# DUF4394 domain-containing protein: notes on a nanobody interface

An asparagine near the C-terminal end of the target stands out at this site: its side chain is polar, while most of its neighbours are small and hydrophobic or are glycine. The target is a DUF4394 domain-containing protein from Euryarchaeota archaeon SM23-78, possibly only one domain of it. The binder is a nanobody. All structures and outcomes here are computed by a model; nobody has measured binding in the lab.

Target sequence: MVVVAIDSSNIPRFLLTDANGVLQTFIPGINIATSGNVAVGVASTNVLAANANRRFAVFVNDSAAIIYLFFGTPAVLNQGIRLNALGGAYEINQTCLYTGQVTAIATAVGSNLTVTEG

Starting nanobody: QVQLQESGGGLVQAGGSLRLSCAASGSSISNYDAGWYRQAPGKEREFVAAIASDGSTNYADSVKGRFTISRDNAKNTVYLQMNSLKPEDTAVYYCAVVRPGYPSSLYWGQGTQVTVSS

Structure prediction before any mutation:
């Protein structure tokens, strides 16, 4: 039995296995990321723009206040993803890859959110 | 750069009222979030109240119903109306401003003393 795939030029290609019949797959690594920080306000604040090419993002609450992340807009207190003070974190990754805008809202002025995106 | 100067502190008897002012200079703070913090001797600085540029407010539970934060963008000033003052409100009160959605630029005032006698 032969399993085939069609490449982007509509050409059938055989799927190759090793000697034990194990299919060899490749997930490309990530070699570029941008890191920064955003002051999160007490009203909904844009913290990461939509990015169709996003493969991951990491958010860390680097403040004494509570921050709530929201996929989309607007962020609302006590809703969405709660990041507890001083190290509360959330990761967007390949298991649940949200590529849209991320907003946040903080319980106090001077709240800082670190953001890494690749 | 933003410079902040608090005023309106002083000695007041329990049950009385004070109005704190935080005047900003150097740049307009109309797009900034503003807030008040306080620090009593031997205690950590604690959040009191915050107001966003759109007028949204948030308060610490200990002051809800007694304190009101407001802003006057034409005067580049933030206010804290403190009513029904208690001895436990005795502290140095600090004004802070930050521009949300940007890398953090947090500005603090020098503080004003509020003393509530029994």
């Amino acid at each position: 039995m032969v399993v085939v795939a069609i490449d982007s030029s509509n050409i059938p290609r055989f799927l190759l296995t090793d000697a034990n019949g194990v299919l060899q797959t490749f997930i490309p690594g990530i070699n570029i990321a941008t890191s920064g920080n955003v002051a999160v306000g007490v009203a909904s604040t844009n913290v990461l723009a939509a990015n169709a090419n996003r493969r991951f993002a990491v958010f860390v609450n680097d403040s004494a206040a509570i921050i709530y992340l929201f996929f989309g807009t607007p962020a609302v207190l006590n809703q969405g993803i709660r990041l507890n003070a001083l190290g509360g974190a959330y990761e967007i990754n390949q298991t649940c890859l949200y590529t849209g805008q991320v907003t946040a809202i903080a319980t106090a002025v001077g709240s800082n959110l670190t953001v890494t995106e690749g | 750069q933003v410079q902040l100067q608090e005023s309106g502190g002083g000695l007041v008897q329990a049950g009385g009222s004070l109005r704190l002012s935080c005047a900003a200079s150097g740049s307009s703070i109309s797009n900034y979030d503003a807030g008040w913090y306080r620090q009593a001797p031997g205690k950590e600085r604690e959040f009191v109240a915050a107001i966003a540029s759109d007028g949204s407010t948030n308060y610490a539970d200990s002051v809800k119903g007694r304190f009101t934060i407001s802003r006057d963008n034409a005067k580049n000033t933030v206010y804290l109306q403190m009513n029904s003052l208690k001895p436990e409100d005795t502290a140095v009160y600090y004004c802070a401003v930050v521009r949300p959605g940007y890398p953090s630029s947090l500005y603090w005032g020098q503080g004003t003393q509020v003393t509530v006698s029994s």

Both chains are numbered sequentially, so binder positions do not follow an antibody numbering scheme.

## The site and the starting contacts

The asparagine is target Asn112, on a strand. Around it lie the target strand residues Asn37, Val38, Ala39, Thr45 and Asn46, and the loops carrying Gly41 to Ala43, Leu77 and Thr107 to Ser111. Much of what the site offers for hydrogen bonding is backbone.

In the starting design, the side chains of binder Asp33 (CDR1), Tyr37 (framework) and Asn58 (CDR2) hydrogen-bond to the target backbone at Val42, Val109 and Thr107 respectively. Binder Ala50 and Ala52 (CDR2) rest against target Val42, and framework Phe47 against Ala108. In CDR3, Gly101 and Tyr102 pair backbone to backbone with target Ala39, and Ser104 hydrogen-bonds to Asn112. Val98 touches target Val109 and Gly110, Pro100 touches Gly41, and Leu106 touches Gly110.

This design is the first incumbent. Each trial mutates the incumbent of the moment.

## CDR2 and the Ala39 backbone

Trial 1 combines Ala52 to Leu with Tyr102 to Thr. Due to this pair, the interaction is predicted to be badly undermined, and the incumbent stays. Before the change, binder Ala52 sits against target Val42 and Tyr102 pairs through its backbone with target Ala39. Afterwards the model finds no placement it can trust, so no new contacts can be read. Leu may be too bulky beside Val42, but the trial does not separate the two mutations.

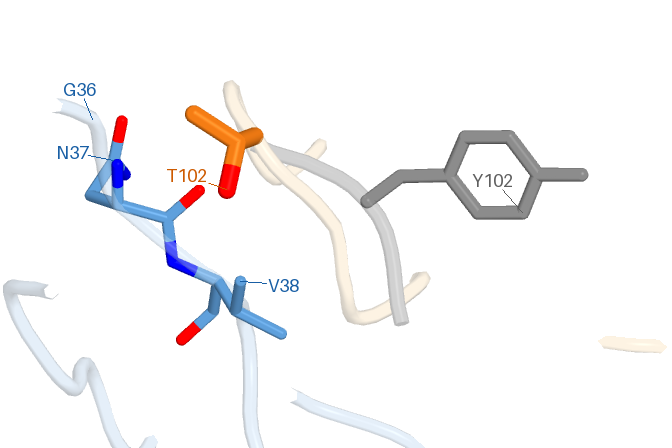
Tyr102 to Thr near target Asn37, Val38 and Gly36, with the old side chain gray, the new one orange, the target's residues blue, and the variant laid onto the earlier design's pose. Here and below, any dashes link polar atoms that lie close in one sampled model; the description keeps to bonds found in a majority of the models.

Trial 2 is Gly101 to Leu, in CDR3. With Gly101 to Leu applied, binding to the target is presumably much reduced, and the incumbent stays. Binder Gly101 pairs backbone to backbone with target Ala39; with Leu, the predicted placement is no longer reliable. Glycine has no side chain, so the likely problem is the bulk that Leu adds where the two chains run close.

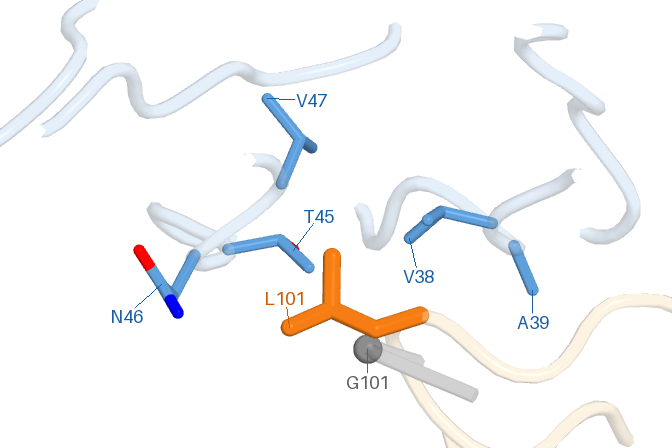
Gly101 to Leu, laid onto the earlier design's pose, with target Val38, Ala39, Thr45, Asn46 and Val47.

Trial 3 is Tyr102 to Phe, the neighbouring CDR3 position. The binder is altered by Tyr102 to Phe, and its grip on the target is predicted to be kept about as it was; the incumbent keeps Tyr102. Phe102 makes the same backbone pairing with target Ala39 as Tyr102 does. The contact does not involve the side chain, which probably explains why losing the hydroxyl matters so little.

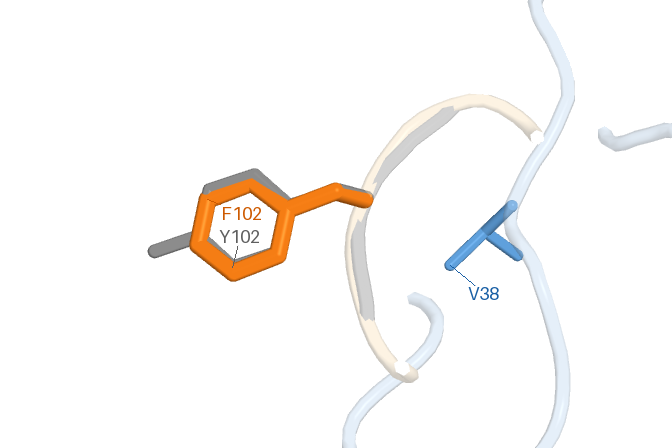
Tyr102 to Phe beside target Val38.

## The Val109 and Gly110 loop, with CDR2 alongside

Trial 4 is Val98 to Gln, in CDR3. With Val98 to Gln, the predicted affinity of the binder for the target rises, and Gln98 is carried forward in a new incumbent. Val98 lies against target Val109 and Gly110. Gln98 lies against Ala39 instead, and its side chain hydrogen-bonds to the backbone of Gly110. Elsewhere, binder Tyr37 gains contact with target Ala108 and Val109, and Pro103 with Asn37, while the backbone pairing of Tyr102 with Ala39 disappears. The polar Gln can use a backbone group that Val cannot, which may be part of the gain.

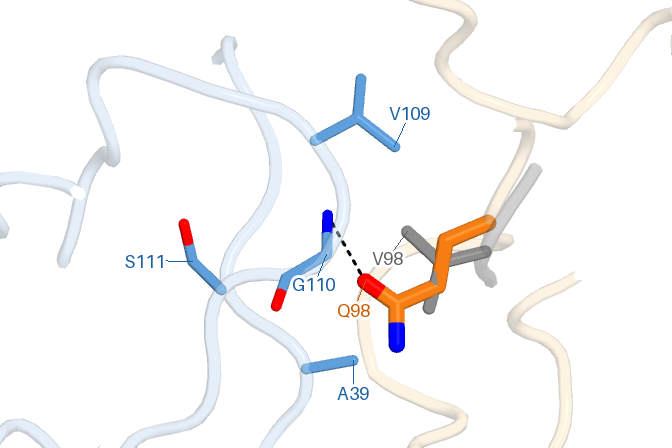
Val98 to Gln with target Ala39, Val109, Gly110 and Ser111.

Trial 5 is Ala52 to Val, in CDR2. The Ala52 to Val change is predicted to hurt a great deal, and the incumbent stays. Ala52 rests against target Val42; with Val there, the model no longer settles on a dependable placement. This mutation stands alone, so the loss belongs to position 52. The simplest inference is that there is little room for anything larger than Ala beside Val42.

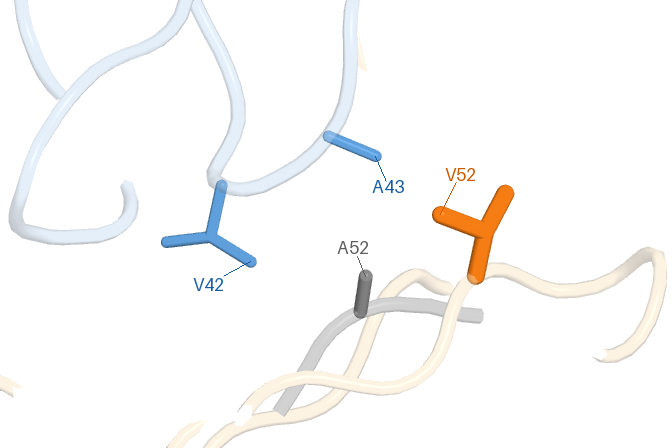
Ala52 to Val with target Val42 and Ala43.

Trial 6 combines Ala96 to Leu with Gln98 to Ser, both in CDR3. Due to these two mutations, the interaction is predicted to be reinforced, and Leu96 and Ser98 both enter the new incumbent. Ala96 only grazes target Val109, whereas Leu96 sits firmly against it. Ser98 gives up the hydrogen bond of Gln98 to Gly110 and keeps only slight contact with Ala39, Val109 and Gly110. Around them, binder Ala50 reaches Val109, Pro100 reaches Thr45, and Tyr102 regains its pairing with Ala39; Asp33 loses packing on Gly41 and Val42, and Tyr37 loses Ala108. Greater hydrophobic contact between Leu96 and Val109 is a likely contributor, though the pair is not separated.

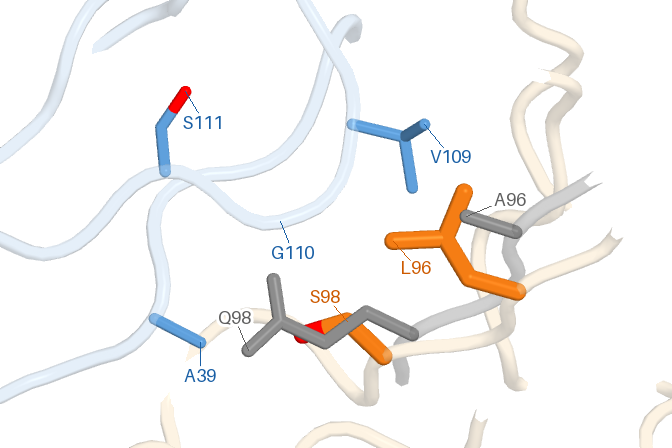
Gln98 to Ser and Ala96 to Leu with target Ala39, Val109, Gly110 and Ser111.

Trial 7 combines Ser56 to Arg, in CDR2, with Leu106 to Ile, in CDR3. With both applied, binding to the target is presumably reduced, and the incumbent stays. Ser56 has only light contact with target Val42 and Ala43, while Arg56 lies against Ala43. Leu106 touches Gly110; Ile106 touches Ala39, Gly110 and Asn112, and binder Pro103 gains Asn37. Yet binder Ser104 loses its side-chain hydrogen bonds to Asn112 and to the backbone of Ala39, along with its packing on Asn112. The added contacts apparently do not repay those polar losses, and which mutation is responsible stays open.

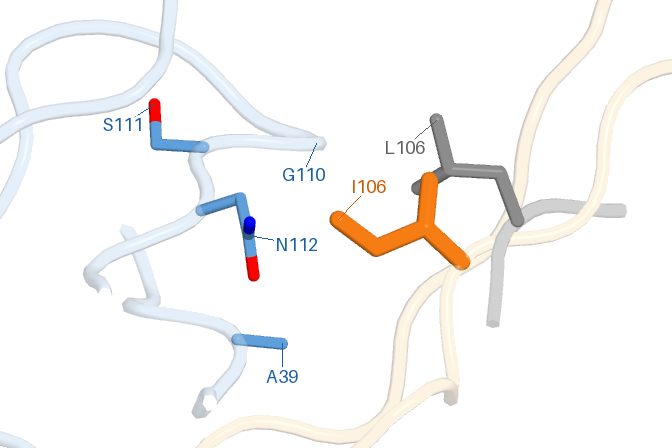
Leu106 to Ile with target Ala39, Gly110, Ser111 and Asn112.

## Asp33 and the Val42 backbone

Trial 8 is Asp33 to Ser, in CDR1. The binder is altered by Asp33 to Ser, and its grip on the target is predicted to be greatly loosened; the incumbent stays. The side chain of Asp33 hydrogen-bonds to the backbone of target Val42. With Ser, no trustworthy placement emerges. Ser is polar but shorter and uncharged, so it may fail to replace that bond.

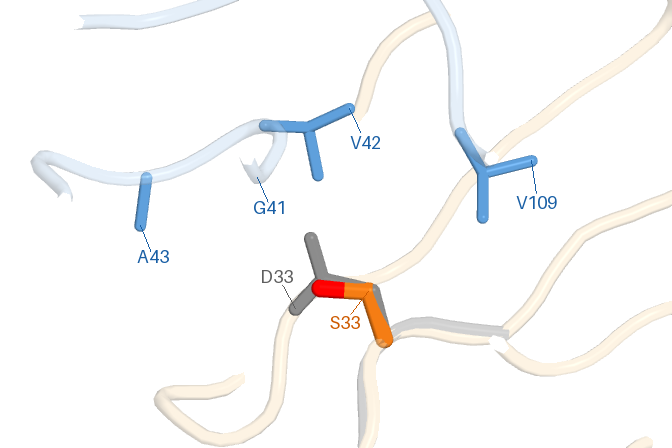
Asp33 to Ser, laid onto the earlier design's pose, with target Gly41, Val42, Ala43 and Val109.

Trial 9 combines Asp33 to Ala with Leu96 to Gly. With both mutations, the predicted affinity of the binder for the target falls steeply, and the incumbent stays. Asp33 supplies the hydrogen bond to the Val42 backbone, and Leu96 lies against target Val109. Ala cannot make a side-chain hydrogen bond, and Gly has no side chain to cover Val109. Either loss could contribute to the lack of a reliable placement; the trial cannot apportion them.

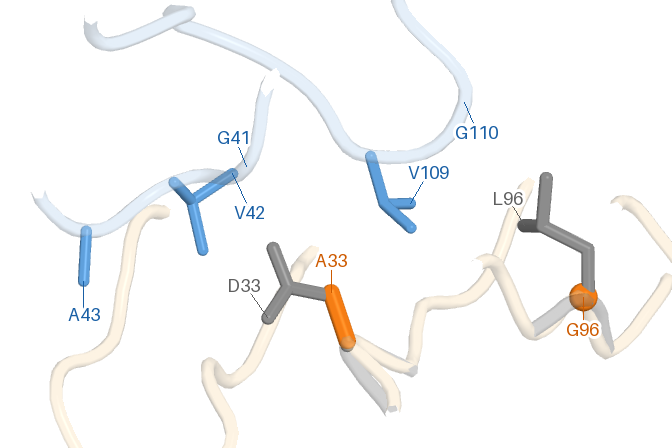
Asp33 to Ala and Leu96 to Gly, laid onto the earlier design's pose, with target Gly41, Val42, Ala43, Val109 and Gly110.

## The middle of CDR3

Trial 10 combines Gly101 to Leu with Leu106 to Ala. The paired change is predicted to hurt badly, and the incumbent stays. Here the placement can be read: Leu101 keeps the backbone pairing with target Ala39 and also touches Thr45, but Ala106 loses the contact of Leu106 with Gly110. Binder Asp33 gains packing on Val42 and Val109, and Asn58 on Leu77. Against that, Ala50 loses Val109, Pro100 loses Thr45, and the backbone of Ser104 loses its hydrogen bond to Asn37. The bulk of Leu101 may displace its neighbours, while the shorter Ala106 leaves Gly110 uncovered.

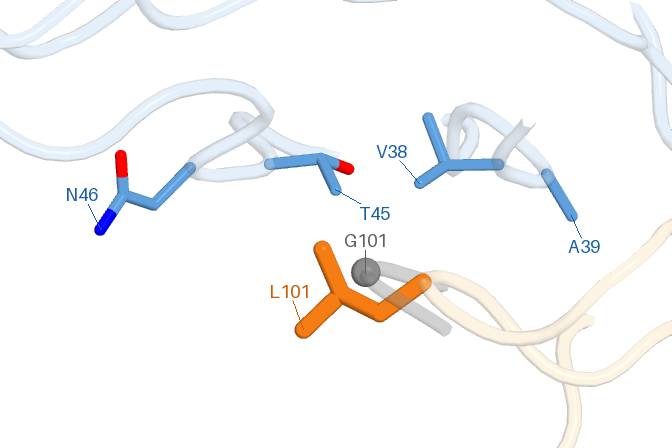
Gly101 to Leu with target Val38, Ala39, Thr45 and Asn46.

Trial 11 is Tyr102 to His. Due to Tyr102 to His, the interaction is predicted to be essentially undisturbed, and the incumbent keeps Tyr102. His102 retains the backbone pairing with target Ala39. As with Phe, the contact that matters here seems to come from the backbone rather than the ring's polar group.

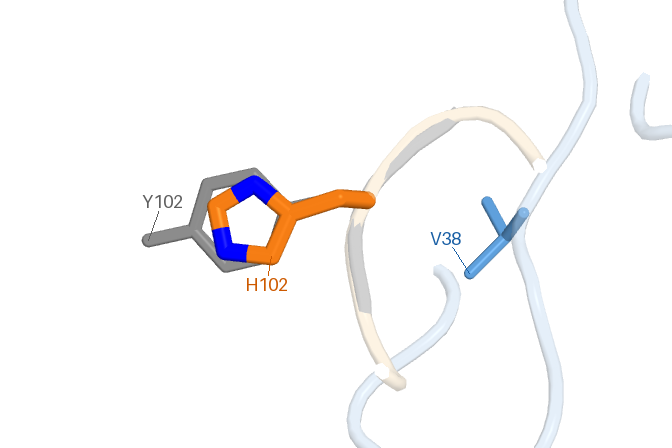
Tyr102 to His beside target Val38.

## The close-packed CDR1 and CDR2 positions

Trial 12 combines Ala50 to Tyr, in CDR2, with Ser104 to Trp, in CDR3. With both applied, binding to the target is presumably much reduced, and the incumbent stays. Ala50 rests against target Val42 and Val109. Ser104 hydrogen-bonds to Asn37 through both backbone and side chain, uses its side chain to bond to Asn112 and the Ala39 backbone, and also lies against Ala39 and Asn112. Two small residues become large aromatic ones, and the placement becomes unreliable. Crowding is a reasonable guess, at one site or both.

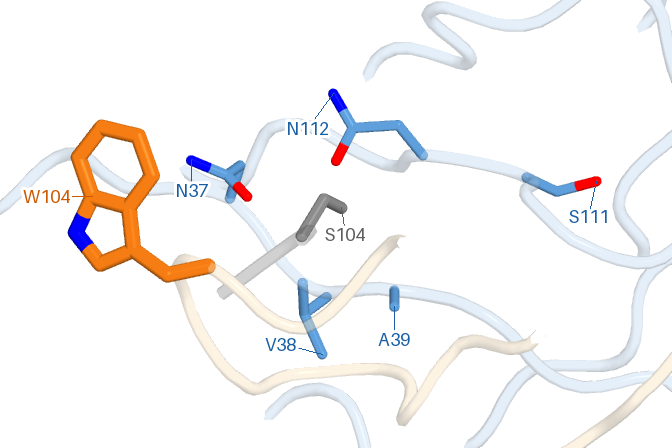
Ser104 to Trp, laid onto the earlier design's pose, with target Asn37, Val38, Ala39, Ser111 and Asn112.

Trial 13 is Gly35 to Asp, in CDR1. The binder is altered by Gly35 to Asp, and its grip on the target is predicted to be greatly loosened; the incumbent stays. Gly35 has just a light contact with target Val109, and the model finds no dependable placement for the Asp variant. Asp brings both size and negative charge next to a hydrophobic residue, a poor match on either count.

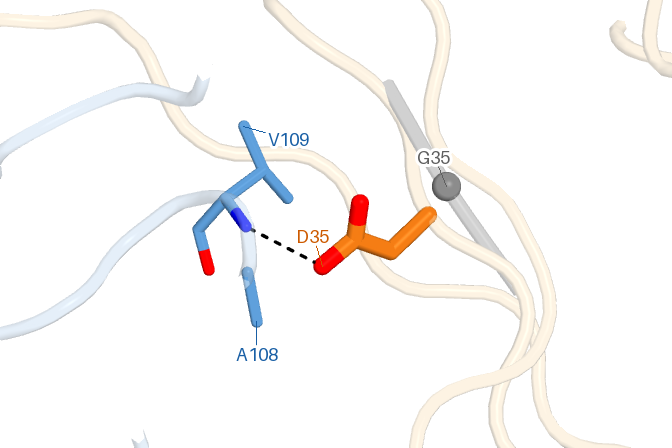
Gly35 to Asp with target Ala108 and Val109.

Trial 14 combines Ala52 to Val with Gly101 to Tyr. With both mutations, the predicted affinity of the binder for the target falls steeply, and the incumbent stays. Ala52 now has only slight contact with target Val42 and Ala43, while Gly101 pairs with the Ala39 backbone. Neither survives in a placement worth trusting. Ala52 to Val also fares far worse alone, so it may account for much of this, and Tyr101 adds bulk where glycine has none.

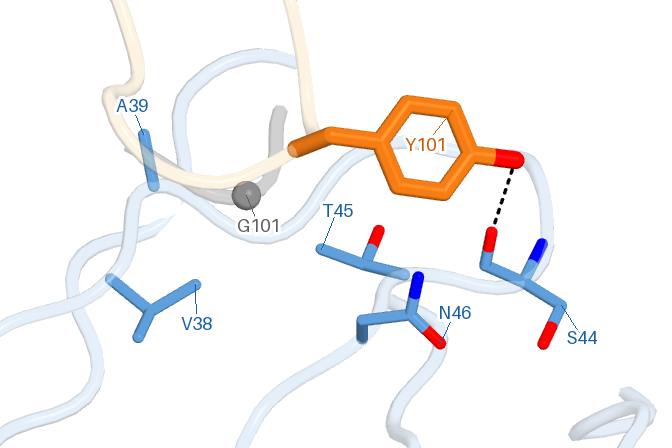
Gly101 to Tyr with target Val38, Ala39, Ser44, Thr45 and Asn46.

Trial 15 combines Ala50 to Tyr with Asn58 to Leu, both in CDR2. This double change is predicted to hurt severely, and the incumbent stays. Ala50 lies against target Val42 and Val109, and the side chain of Asn58 hydrogen-bonds to the Thr107 backbone. Leu cannot make that bond, and Tyr is far larger than Ala. Both are plausible causes of the unreliable placement, but neither is isolated.

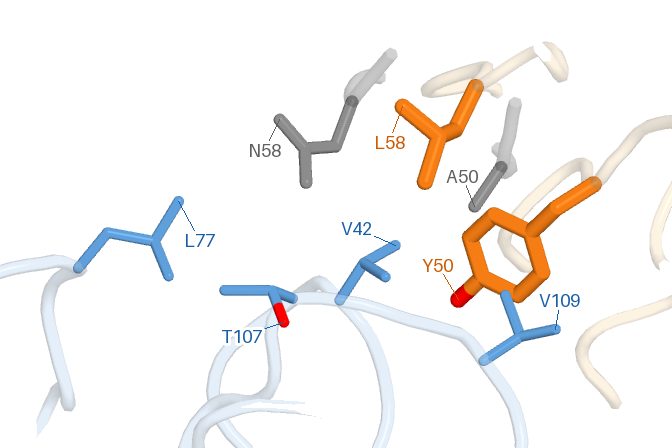
Ala50 to Tyr and Asn58 to Leu with target Val42, Leu77, Thr107 and Val109.

## CDR3 ends and the Thr107 backbone

Trial 16 combines Pro103 to Phe with Leu106 to Ala. Due to this pair, the interaction is predicted to be undermined, and the incumbent stays. Pro103 brushes target Asn37, Val38 and Ala39; Phe103 holds no lasting contact, and neither does Ala106. Binder Asp33 gains Val42 and Val109, and Ala52 gains Val42. However, Tyr102 loses its pairing with Ala39, and Ser104 loses its backbone and side-chain hydrogen bonds to Asn37. The lost polar contacts probably outweigh the new packing.

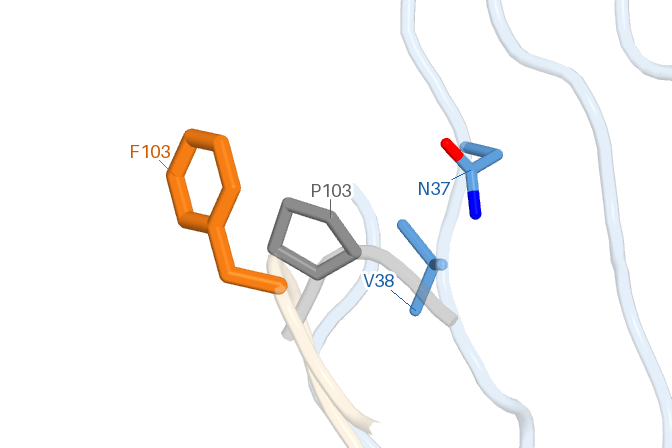
Pro103 to Phe with target Asn37 and Val38.

Trial 17 combines Asn58 to Asp with Gly101 to Tyr. With both applied, binding to the target is presumably much reduced, and the incumbent stays. Asn58 bonds to the Thr107 backbone and Gly101 pairs with Ala39; the variant has no reliable placement. Asp58 is similar in size to Asn but charged, and Tyr101 is again bulky, so either could contribute.

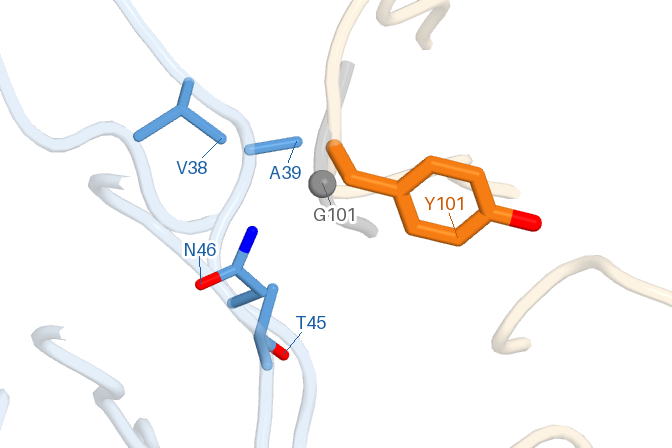
Gly101 to Tyr, laid onto the earlier design's pose, with target Val38, Ala39, Thr45 and Asn46.

Trial 18 combines Pro100 to Leu with Leu106 to Tyr. The binder is altered by both, and its grip on the target is predicted to be greatly loosened; the incumbent stays. Pro100 lies against target Gly41 and Thr45, and Leu106 against Gly110. The variant's placement cannot be trusted. The larger Tyr may crowd Gly110, but the contacts do not settle the cause.

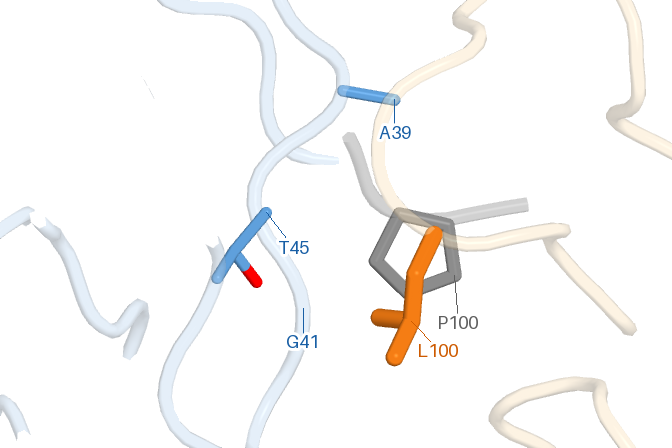
Pro100 to Leu with target Ala39, Gly41 and Thr45.

Trial 19 combines Ser104 to Leu with Leu106 to Asn. With both mutations, the predicted affinity of the binder for the target rises, and both enter the new incumbent. Leu104 gives up all the hydrogen bonds of Ser104 but covers target Ala39, Gly110 and Asn112. Asn106 still touches Gly110 and adds a side-chain hydrogen bond to its backbone. Binder Tyr37 also gains packing on Val109. Hydrophobic cover at 104 and a polar group at 106 appear to suit this patch together; neither is tested alone.

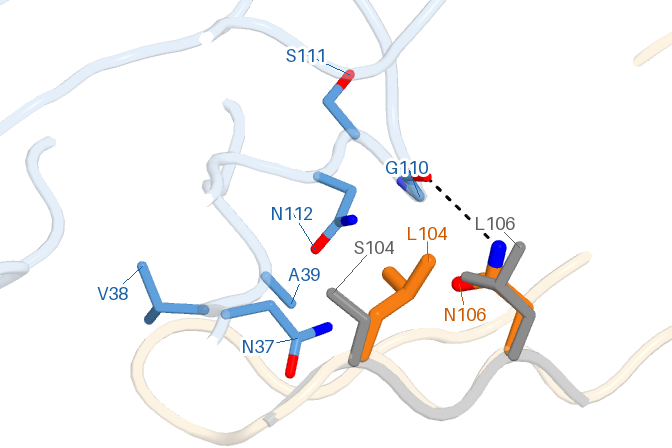
Ser104 to Leu and Leu106 to Asn with target Asn37, Val38, Ala39, Gly110, Ser111 and Asn112.

## The best design and what the target wants

The last incumbent is the best design overall, and its predicted binding is far better than the starting design's. It carries Leu96, Ser98, Leu104 and Asn106.

Final nanobody: QVQLQESGGGLVQAGGSLRLSCAASGSSISNYDAGWYRQAPGKEREFVAAIASDGSTNYADSVKGRFTISRDNAKNTVYLQMNSLKPEDTAVYYCLVSRPGYPLSNYWGQGTQVTVSS

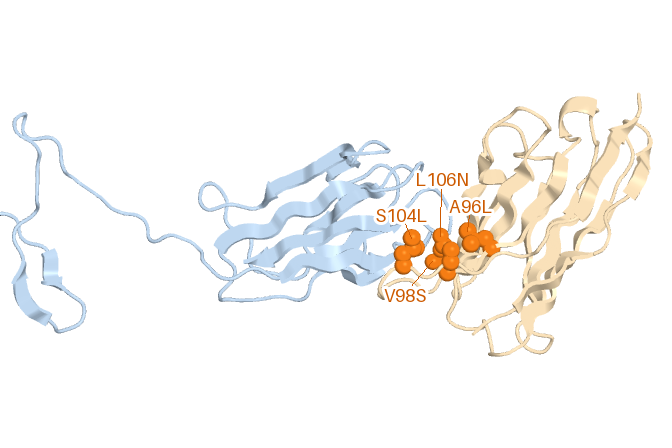
The whole final complex, with the target pale blue, the binder pale orange, and the side chains that differ from the start shown as orange spheres.

The predictions favor a binder that stays small where the chains run close and polar where the target exposes backbone. Position 101 is best left as Gly: Leu fares far worse alone, and Leu or Tyr does so again in combinations. Position 52 favors Ala, since Val alone is strongly disfavored. Ala50 probably needs to stay small too, though Tyr is tried there only alongside other mutations. Gly35 should not become Asp.

Asp33 is the clearest polar requirement. It bonds to the Val42 backbone, and Ser cannot stand in for it. Asn58 bonds to the Thr107 backbone and looks worth keeping, but Leu and Asp are tested there only in pairs. Position 102 is more forgiving: Phe and His do about as well as Tyr, because the pairing with Ala39 runs through the backbone.

Hydrophobic cover belongs over Val109, where Leu96 fits well, and probably at 104, where Leu reaches Ala39, Gly110 and Asn112. At 106, Asn is the most promising choice, touching Gly110 and bonding to its backbone; Ala, Ile and Tyr all appear in losing pairs. Position 98 accepts Gln, then Ser once Leu96 is present, so its hydrogen bond to Gly110 seems useful but not essential. Pro100 and Pro103 are safest unchanged, on weaker evidence. Tyr37 and Phe47 are never varied, so their contacts with Val109 and Ala108 are sensible to keep but untested.